# Antibody Fv variants against a bacterial PilZ domain-containing protein

The site on this bacterial PilZ domain-containing protein mixes exposed phenylalanines and a methionine with charged side chains and open loop backbone. A binder has to cover the greasy patches while finding partners for the polar groups it takes out of water. All structures here are models, and every gain, loss or lack of change is a computed estimate, not a measurement.

Target sequence: MENRRFQRMKINQMSVDISDGNGFFSGEITDVSRFGLKLDSIPLKLDDRAKHLSIVVSGRGKNFKMKARPRWTQKQTYSKNLGVEILNAPFGWTEFVMDFEPKKKDVWGTIAL

Starting Fv: VH: QVQLQESGPGLVKPSETLSLTCTVSGFELDLYNWHWVRQAPGKGLEWLGVIDFEGDALYNTPFTSRLTISVDTSKNQFSLKLSSVTAADTAVYYCARSDQDAFDHWGQGTLVTVSS VL: EIVLTQSPDFQSVTPKEKVTITCRASQSISYGLHWYQQKPDQSPKLLIKHASELHSGIPSRFSGSGSGTDFTLTINSLEAEDAATYYCQQSYQYPWTFGQGTKLEIK

Folding the sequences together gives this model.
């Protein structure tokens, strides 16, 4: 169940490289927020019980290196989806994610800029 | 559980280098971002800079030529050096942790006085 | 850099009354605004993060609202222990900045 205060945004043209401390894996990123990532096509071998993961998010001319904590997994036949919590926001991450937020009225009923 | 403790000399002469160390317990330094913030007596809070797990730092604009922040992960410490100090650098210096963008843990602060 | 302007600079308040402190950003910072309490001779303490999220262990009489450029911290029934200086801080863009502070005193 999503209980974040900020909406998740779908994202394309970005990839992720992950280390669980023992191996290196590649996958796709589908949703981002200021506090977390949703990752797809993660190899089953990745240790989703690791205390933390080292992640590199690449694409759109950006490269973000971060540490994250696994929070949930959803296994599929040949891969898994993985939700992670970002521990140390990379420099520029907050601004990058907030620039993806759709324009919406603020709490006072005007369009936020 | 998570504790940050500033240490260093409380008195520094003008034109010399102010040097402080923050010792972190309860967490590994390479999992979070680590900051220095200061507060001149009777004044507000001023952000000085941040260091990440790779040892890269960003500094507040007025300090880019005088400030160095460094990390020693083997000692679970990060440090501040501010060169060419003047009386205007007299302040309580805090180290702080950010999880993503808020300062959720602070050291107790250490007063550094710049005086002859 | 992003300038945060708090209002008022100082307020003397009767216990149990509602207190409102504002923070205005020089440009939109979305929800990247946080509130801290600092009592004399103490380190700042996180109260509210991301404009409206109450930090763990903070009494529910504290609340925050706003987005973009205008933000508000509210104390809905002031207690004597709430006498302190309050700061807003933005994390939208480096360099991070603080508001100038709002000092609350008890009448």
């Amino acid at each position: 169940m999503e209980n974040r205060r900020f909406q998740r945004m779908k994202i394309n043209q970005m990839s992720v490289d992950i280390s669980d401390g023992n191996g290196f894996f590649s996958g796709e990123i589908t949703d981002v927020s200021r506090f977390g990532l949703k990752l797809d096509s993660i190899p089953l071998k990745l240790d989703d019980r690791a205390k933390h993961l080292s992640i590199v998010v690449s694409g759109r001319g950006k490269n973000f290196k971060m540490k994250a904590r696994p929070r949930w997994t959803q296994k599929q036949t040949y891969s898994k989806n993985l939700g992670v919590e970002i521990l140390n926001a990379p420099f520029g991450w907050t601004e990058f994610v907030m620039d993806f937020e759709p324009k919406k009225k603020d709490v006072w009923g005007t369009i936020a800029l | 559980q998570v504790q940050l403790q500033e240490s260093g000399p409380g008195l520094v002469k003008p034109s010399e280098t102010l040097s402080l160390t923050c010792t972190v317990s309860g967490f590994e330094l390479d999992l979070y971002n680590w900051h220095w913030v200061r507060q001149a007596p009777g004044k507000g809070l001023e952000w000085l800079g941040v260091i990440d797990f790779e040892g890269d730092a960003l500094y507040n604009t007025p300090f880019t030529s005088r400030l160095t922040i460094s990390v020693d992960t083997s000692k679970n410490q990060f440090s501040l050096k501010l060169s060419s100090v003047t009386a205007a650098d007299t302040a309580v210096y805090y180290c702080a942790r950010s999880d993503q963008d808020a300062f959720d843990h602070w050291g107790q602060g250490t007063l550094v006085t710049v005086s002859s | 850099e992003i300038v945060l302007t708090q209002s008022p600079d100082f307020q003397s308040v009767t216990p149990k009354e509602k207190v409102t402190i504002t923070c205005r950003a020089s440009q939109s910072i979305s929800y990247g605004l946080h509130w801290y309490q600092q009592k004399p001779d103490q380190s700042p303490k996180l109260l509210i993060k991301h404009a409206s999220e109450l930090h763990s262990g903070i009494p529910s009489r504290f609340s925050g609202s706003g987005s973009g450029t205008d933000f508000t911290l509210t104390i809905n029934s002031l207690e004597a222990e709430d006498a302190a200086t309050y700061y807003c801080q933005q994390s939208y863009q480096y360099p991070w900045t603080f508001g100038q502070g709002t000092k609350l005193e008890i009448k």

Numbering runs sequentially along each chain, not by an antibody scheme. Binder residues are marked heavy or light, and all others belong to the target. Each candidate is built on and compared with the baseline, the best design so far, which begins as the starting Fv.

## Around target F91 and M98

The first candidate combines heavy L58V with light S28D. The leucine, in CDR-H2, rests against F91, while the CDR-L1 serine has no lasting contact. Predicted binding is weaker, and the complex cannot be modelled reliably. Valine may be too short to reach the ring, though the added light-chain charge could also contribute.

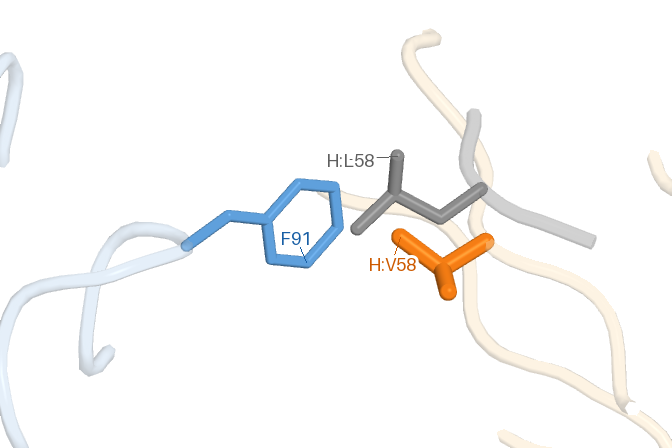
Heavy L58V beside target F91, with the old side chain in gray, the new one in orange and the target in blue. Only one of the repeated predictions is pictured each time, with dashes for its possible hydrogen bonds; the description keeps to bonds found in a majority of the models.

Light Y92R replaces a CDR-L3 tyrosine that lies against E95 and M98. The mutation is predicted to be harmless but no improvement, so the baseline stays. Arginine keeps the M98 contact and neighboring light Q93 settles against E95, which may make up for the missing ring.

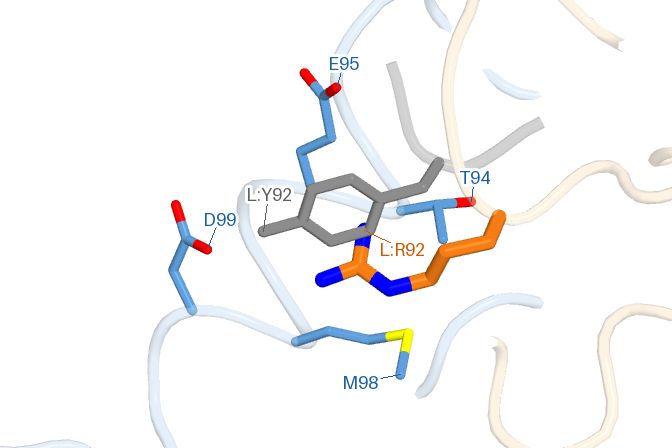
Light Y92R with target T94, E95, M98 and D99.

Heavy D101Q neutralizes a CDR-H3 aspartate salt-bridged to R34, and light S30R lengthens a CDR-L1 side chain touching M98. Computed binding goes down. No dependable structure emerges, so the lost charge pair and crowding by arginine are both possible causes.

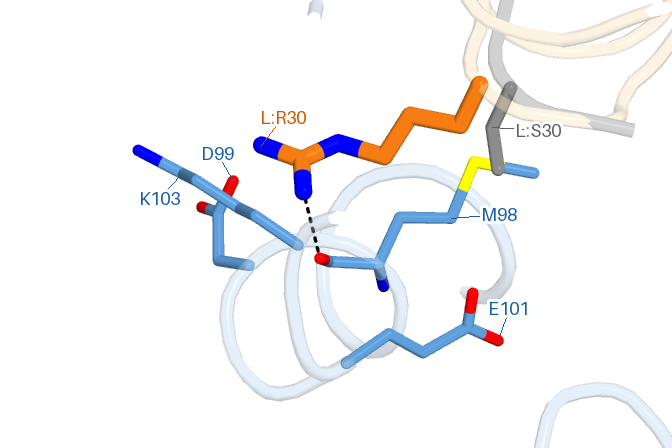
Light S30R with target M98, D99, E101 and K103.

Next come heavy Y32N, at a CDR-H1 tyrosine that grazes R69, L87 and N88, and heavy L58F, at the leucine against F91. The pair is a predicted loss and leaves the binding mode uncertain. Both a smaller and a larger residue at heavy 58 have now accompanied losses, suggesting that leucine fits well, although neither is tested alone.

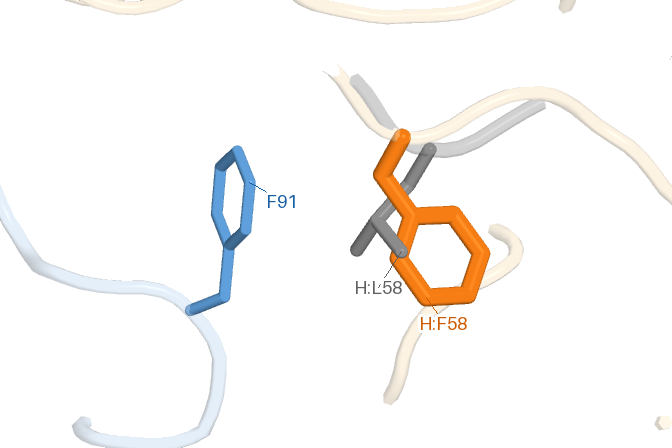
Heavy L58F next to target F91.

## The A89 backbone and the interface margins

Heavy N33A removes a CDR-H1 amide that hydrogen-bonds to the backbone of A89. This candidate is predicted to bind far worse, and its placement on the target is unresolved. A methyl group cannot make that bond, which plausibly anchors the loop.

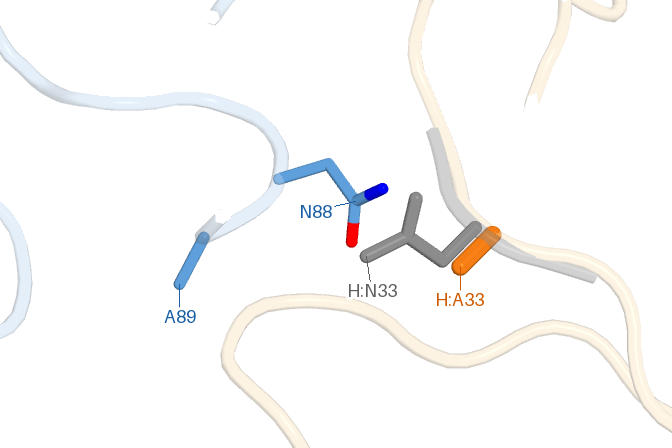
Heavy N33A with target N88 and A89.

Heavy N33D keeps the shape of the same A89 partner but makes it an acid. Computed binding drops sharply, again without a trustworthy complex. Asparagine probably donates its hydrogen bond to a backbone carbonyl. A charged aspartate has no donor to offer, so matching the shape would not be enough.

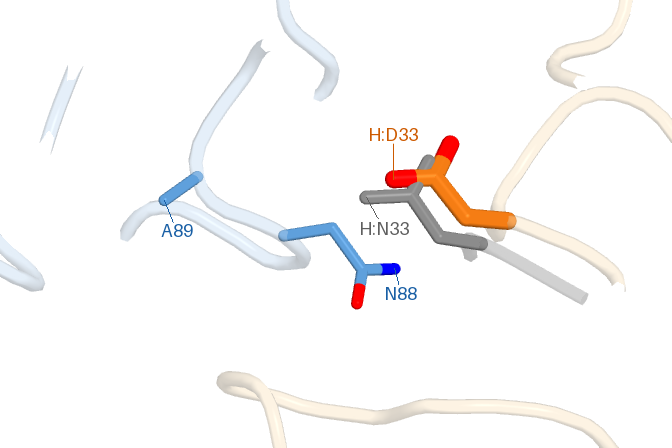
Heavy N33D with target N88 and A89.

Light S30V alters the serine against M98, while light S91Q extends a CDR-L3 serine that only brushes R34 and T94. The result is a large predicted loss. With no reliable geometry, the cause stays open, though glutamine may be too long for the space near R34.

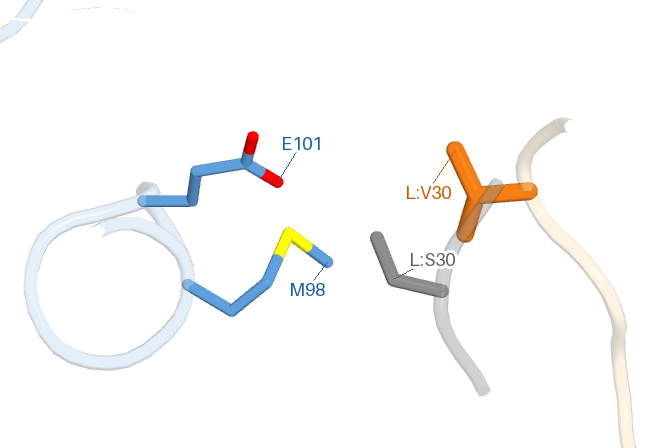
Light S30V with target M98 and E101.

Heavy I51L moves a branch point in a CDR-H2 residue that makes only glancing contact with F91. It is predicted to be very harmful, and no convincing complex forms in the model. So faint a contact does not explain the loss. The isoleucine may instead support the shape of its own loop.

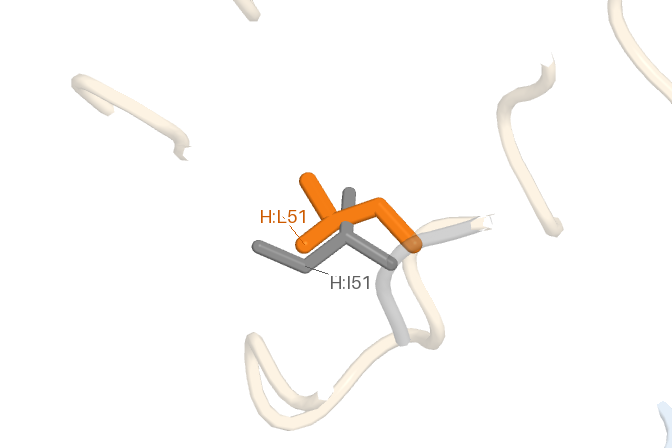
Heavy I51L, with no target residue close enough to draw.

## Around target F6, R34 and E85

Light G32Y puts an aromatic ring on a CDR-L1 glycine that scarcely reaches R34 and M98. Predicted binding is stronger, and this becomes the baseline. The tyrosine lies against F6 and R34, probably filling space that glycine leaves empty. The Fv also shifts, gaining backbone hydrogen bonds between heavy D30 and N88 and between light S91 and R34. In exchange, heavy F53 eases away from N88 and heavy E54 loses its salt bridge to K65.

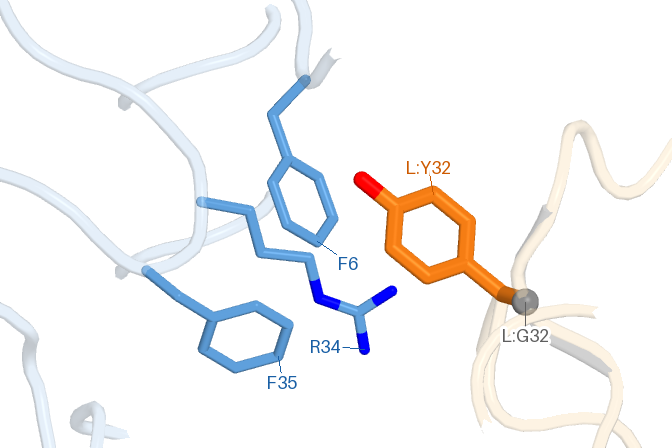
Light G32Y with target F6, R34 and F35, the old binder overlaid on the new pose.

Heavy D99Y changes a CDR-H3 aspartate that skims L87, and light Y31I changes a CDR-L1 tyrosine with no stable contact in this baseline. Computed binding goes up, and both mutations carry forward. Heavy Y99 rests against E85 and hydrogen-bonds to it, while light I31 meets F6. Salt bridges return between heavy E54 and K65 and between light E53 and R5, and light Y92 gains a backbone hydrogen bond to R34. A neutral donor likely suits acidic E85 better than another acid does, but the credit cannot be divided between the mutations.

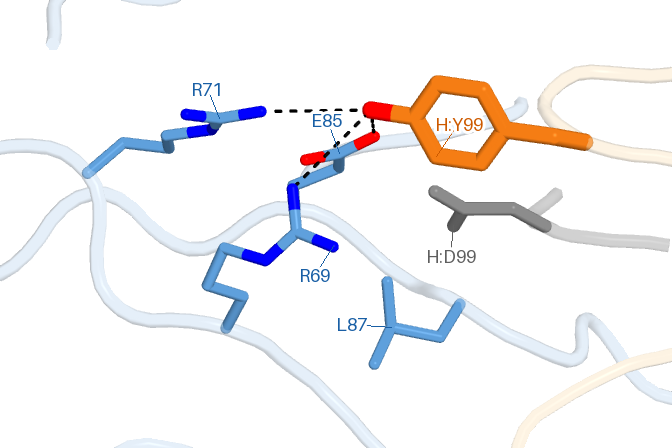
Heavy D99Y with target R69, R71, E85 and L87.

Heavy D56N removes a CDR-H2 charge at the edge of F91, and light S91T adds a methyl to the serine that has a backbone hydrogen bond with R34. Together they are predicted to be helpful, and both join the baseline. Heavy N56 remains marginal to F91, and light T91 loses the hydrogen bond and merely grazes R34. These contacts do not account for the gain.

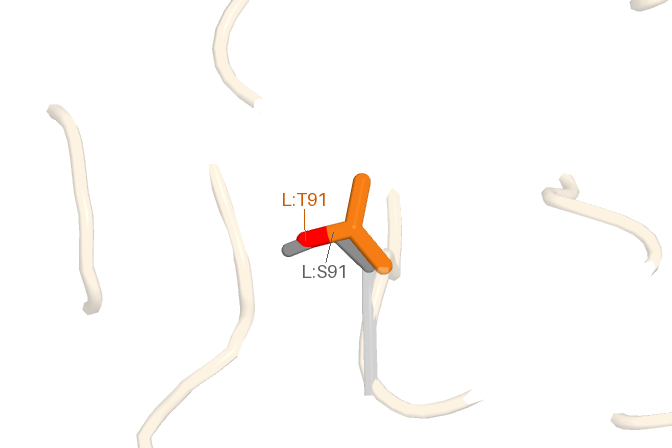
Light S91T, with no target residue within drawing range.

## The heavy-chain loops and the target strands

Heavy D30N is paired with heavy F53K. The CDR-H1 aspartate lies against K67, forms a salt bridge with it and has a backbone hydrogen bond to N88, which the CDR-H2 phenylalanine just brushes. This candidate is predicted to bind worse. Heavy N30 keeps only the N88 bond, and heavy K53 sits loosely by K67 and N88. Removing an acid and adding a base near a target lysine is probably unfavorable.

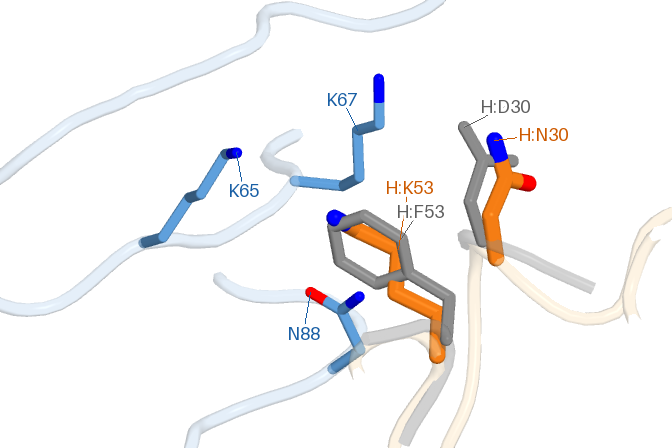
Heavy D30N and heavy F53K with target K65, K67 and N88.

Heavy Y99E replaces the tyrosine that now hydrogen-bonds to both R69 and E85 and leans on the latter. It comes with light I29V, at a CDR-L1 position with no persistent contact. Predicted binding weakens. The glutamate forms a salt bridge with R69 but sits close to the like charge of E85, and repulsion may outweigh the new pair. The Fv shifts too: heavy N33 loses N88 and A89, heavy Q100 gives up F6 and bonds to the I86 backbone, and light Y32 picks up F35 and M98.

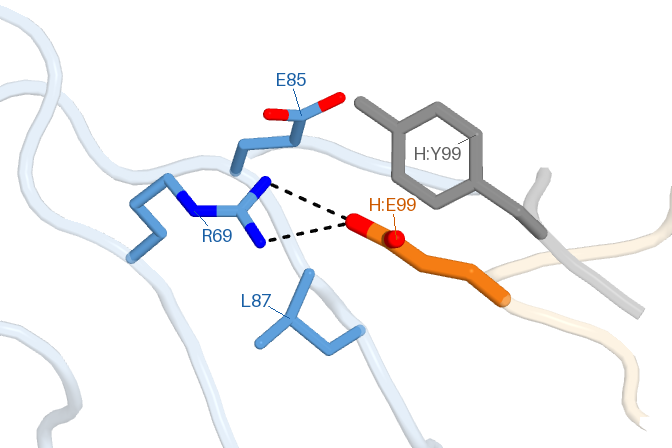
Heavy Y99E with target R69, E85 and L87.

Heavy Y32K and heavy Q100K introduce two lysines. In this baseline the tyrosine covers L87, and the CDR-H3 glutamine lies against F6 and F35 while hydrogen-bonding to E85. Computed binding falls steeply, and the model offers no credible arrangement. Burying charge against hydrophobic residues could be costly at either position.

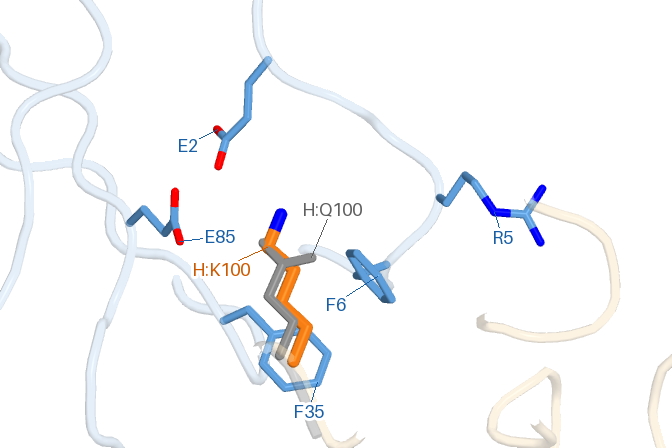
Heavy Q100K with target E2, R5, F6, F35 and E85.

Heavy L31H changes a CDR-H1 leucine nestled against target H52 and K67, and light I31L changes the isoleucine touching R5 and F6. The predicted loss is large. The histidine touches and hydrogen-bonds to H52 but leaves K67, light L31 keeps only F6, and heavy Q100 loses F6. Hydrogen bonds also appear from light Y32 to R34 and from light H50 to R5. The added polar contacts apparently fail to repay the lost packing, though neither mutation can be singled out.

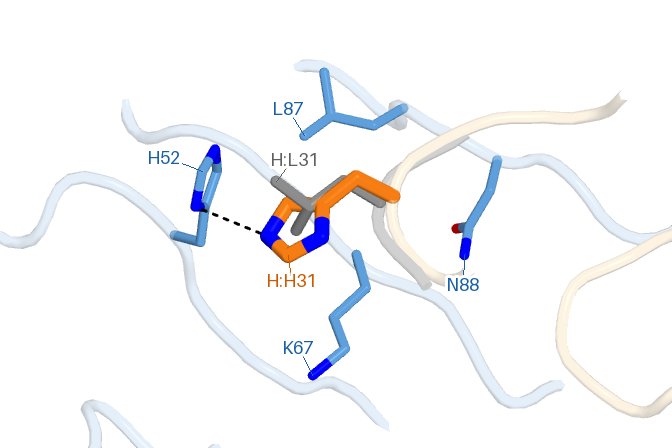
Heavy L31H with target H52, K67, L87 and N88.

Heavy N33L replaces the asparagine that touches N88 and bonds to the A89 backbone, and heavy E54N replaces the CDR-H2 glutamate that lies along K65 in a salt bridge. The combination is predicted to be harmful. Leucine contacts N88 and F91 but lacks the hydrogen bond, and heavy N54 has no consistent partner. The extra hydrophobic contact seems not to compensate for the lost polar ones.

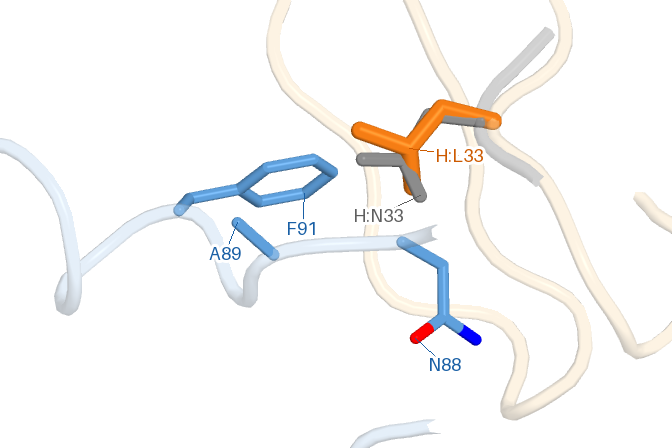
Heavy N33L with target N88, A89 and F91.

## The whole interface

The best design carries heavy D56N and D99Y with light Y31I, G32Y and S91T. It is predicted to bind far better than the start, and its modelled interface is moderately confident.

Best Fv: VH: QVQLQESGPGLVKPSETLSLTCTVSGFELDLYNWHWVRQAPGKGLEWLGVIDFEGNALYNTPFTSRLTISVDTSKNQFSLKLSSVTAADTAVYYCARSYQDAFDHWGQGTLVTVSS VL: EIVLTQSPDFQSVTPKEKVTITCRASQSISIYLHWYQQKPDQSPKLLIKHASELHSGIPSRFSGSGSGTDFTLTINSLEAEDAATYYCQQTYQYPWTFGQGTKLEIK

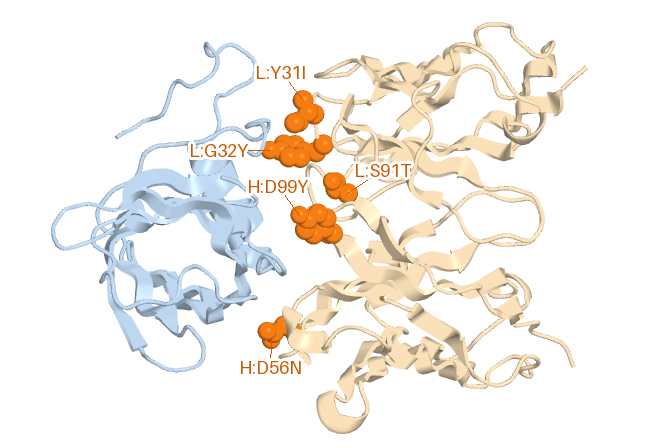
The final complex, with the target in pale blue, the binder in pale orange and side chains that differ from the start as orange spheres.

The predictions favor nonpolar cover for the target's exposed hydrophobic residues. Aromatic light Y32, the only gain isolated by a single mutation, meets F6 and R34, with branched light I31 and light H50 also against F6. Heavy Q100 and D101 cover F35, heavy V50 and L58 and light Y94 surround F91, and heavy Y32 covers L87. Heavy L31 supplies an aliphatic contact to H52 and K67. At light 92, either tyrosine or arginine serves against M98.

Among polar contacts, the predictions favor asparagine at heavy 33 for the A89 backbone, and a neutral hydrogen-bonding tyrosine at heavy 99 between R69 and E85. Acids at heavy 30, heavy 54 and light 53 pair with K67, K65 and R5, respectively.

They disfavor losing the heavy N33 amide and, on the evidence of paired mutations, neutralizing the acids that face lysines, placing an acid beside E85 or putting lysine against hydrophobic patches. Even conservative swaps call for care, since heavy 51 strongly prefers isoleucine to leucine in the predictions despite hardly meeting the target.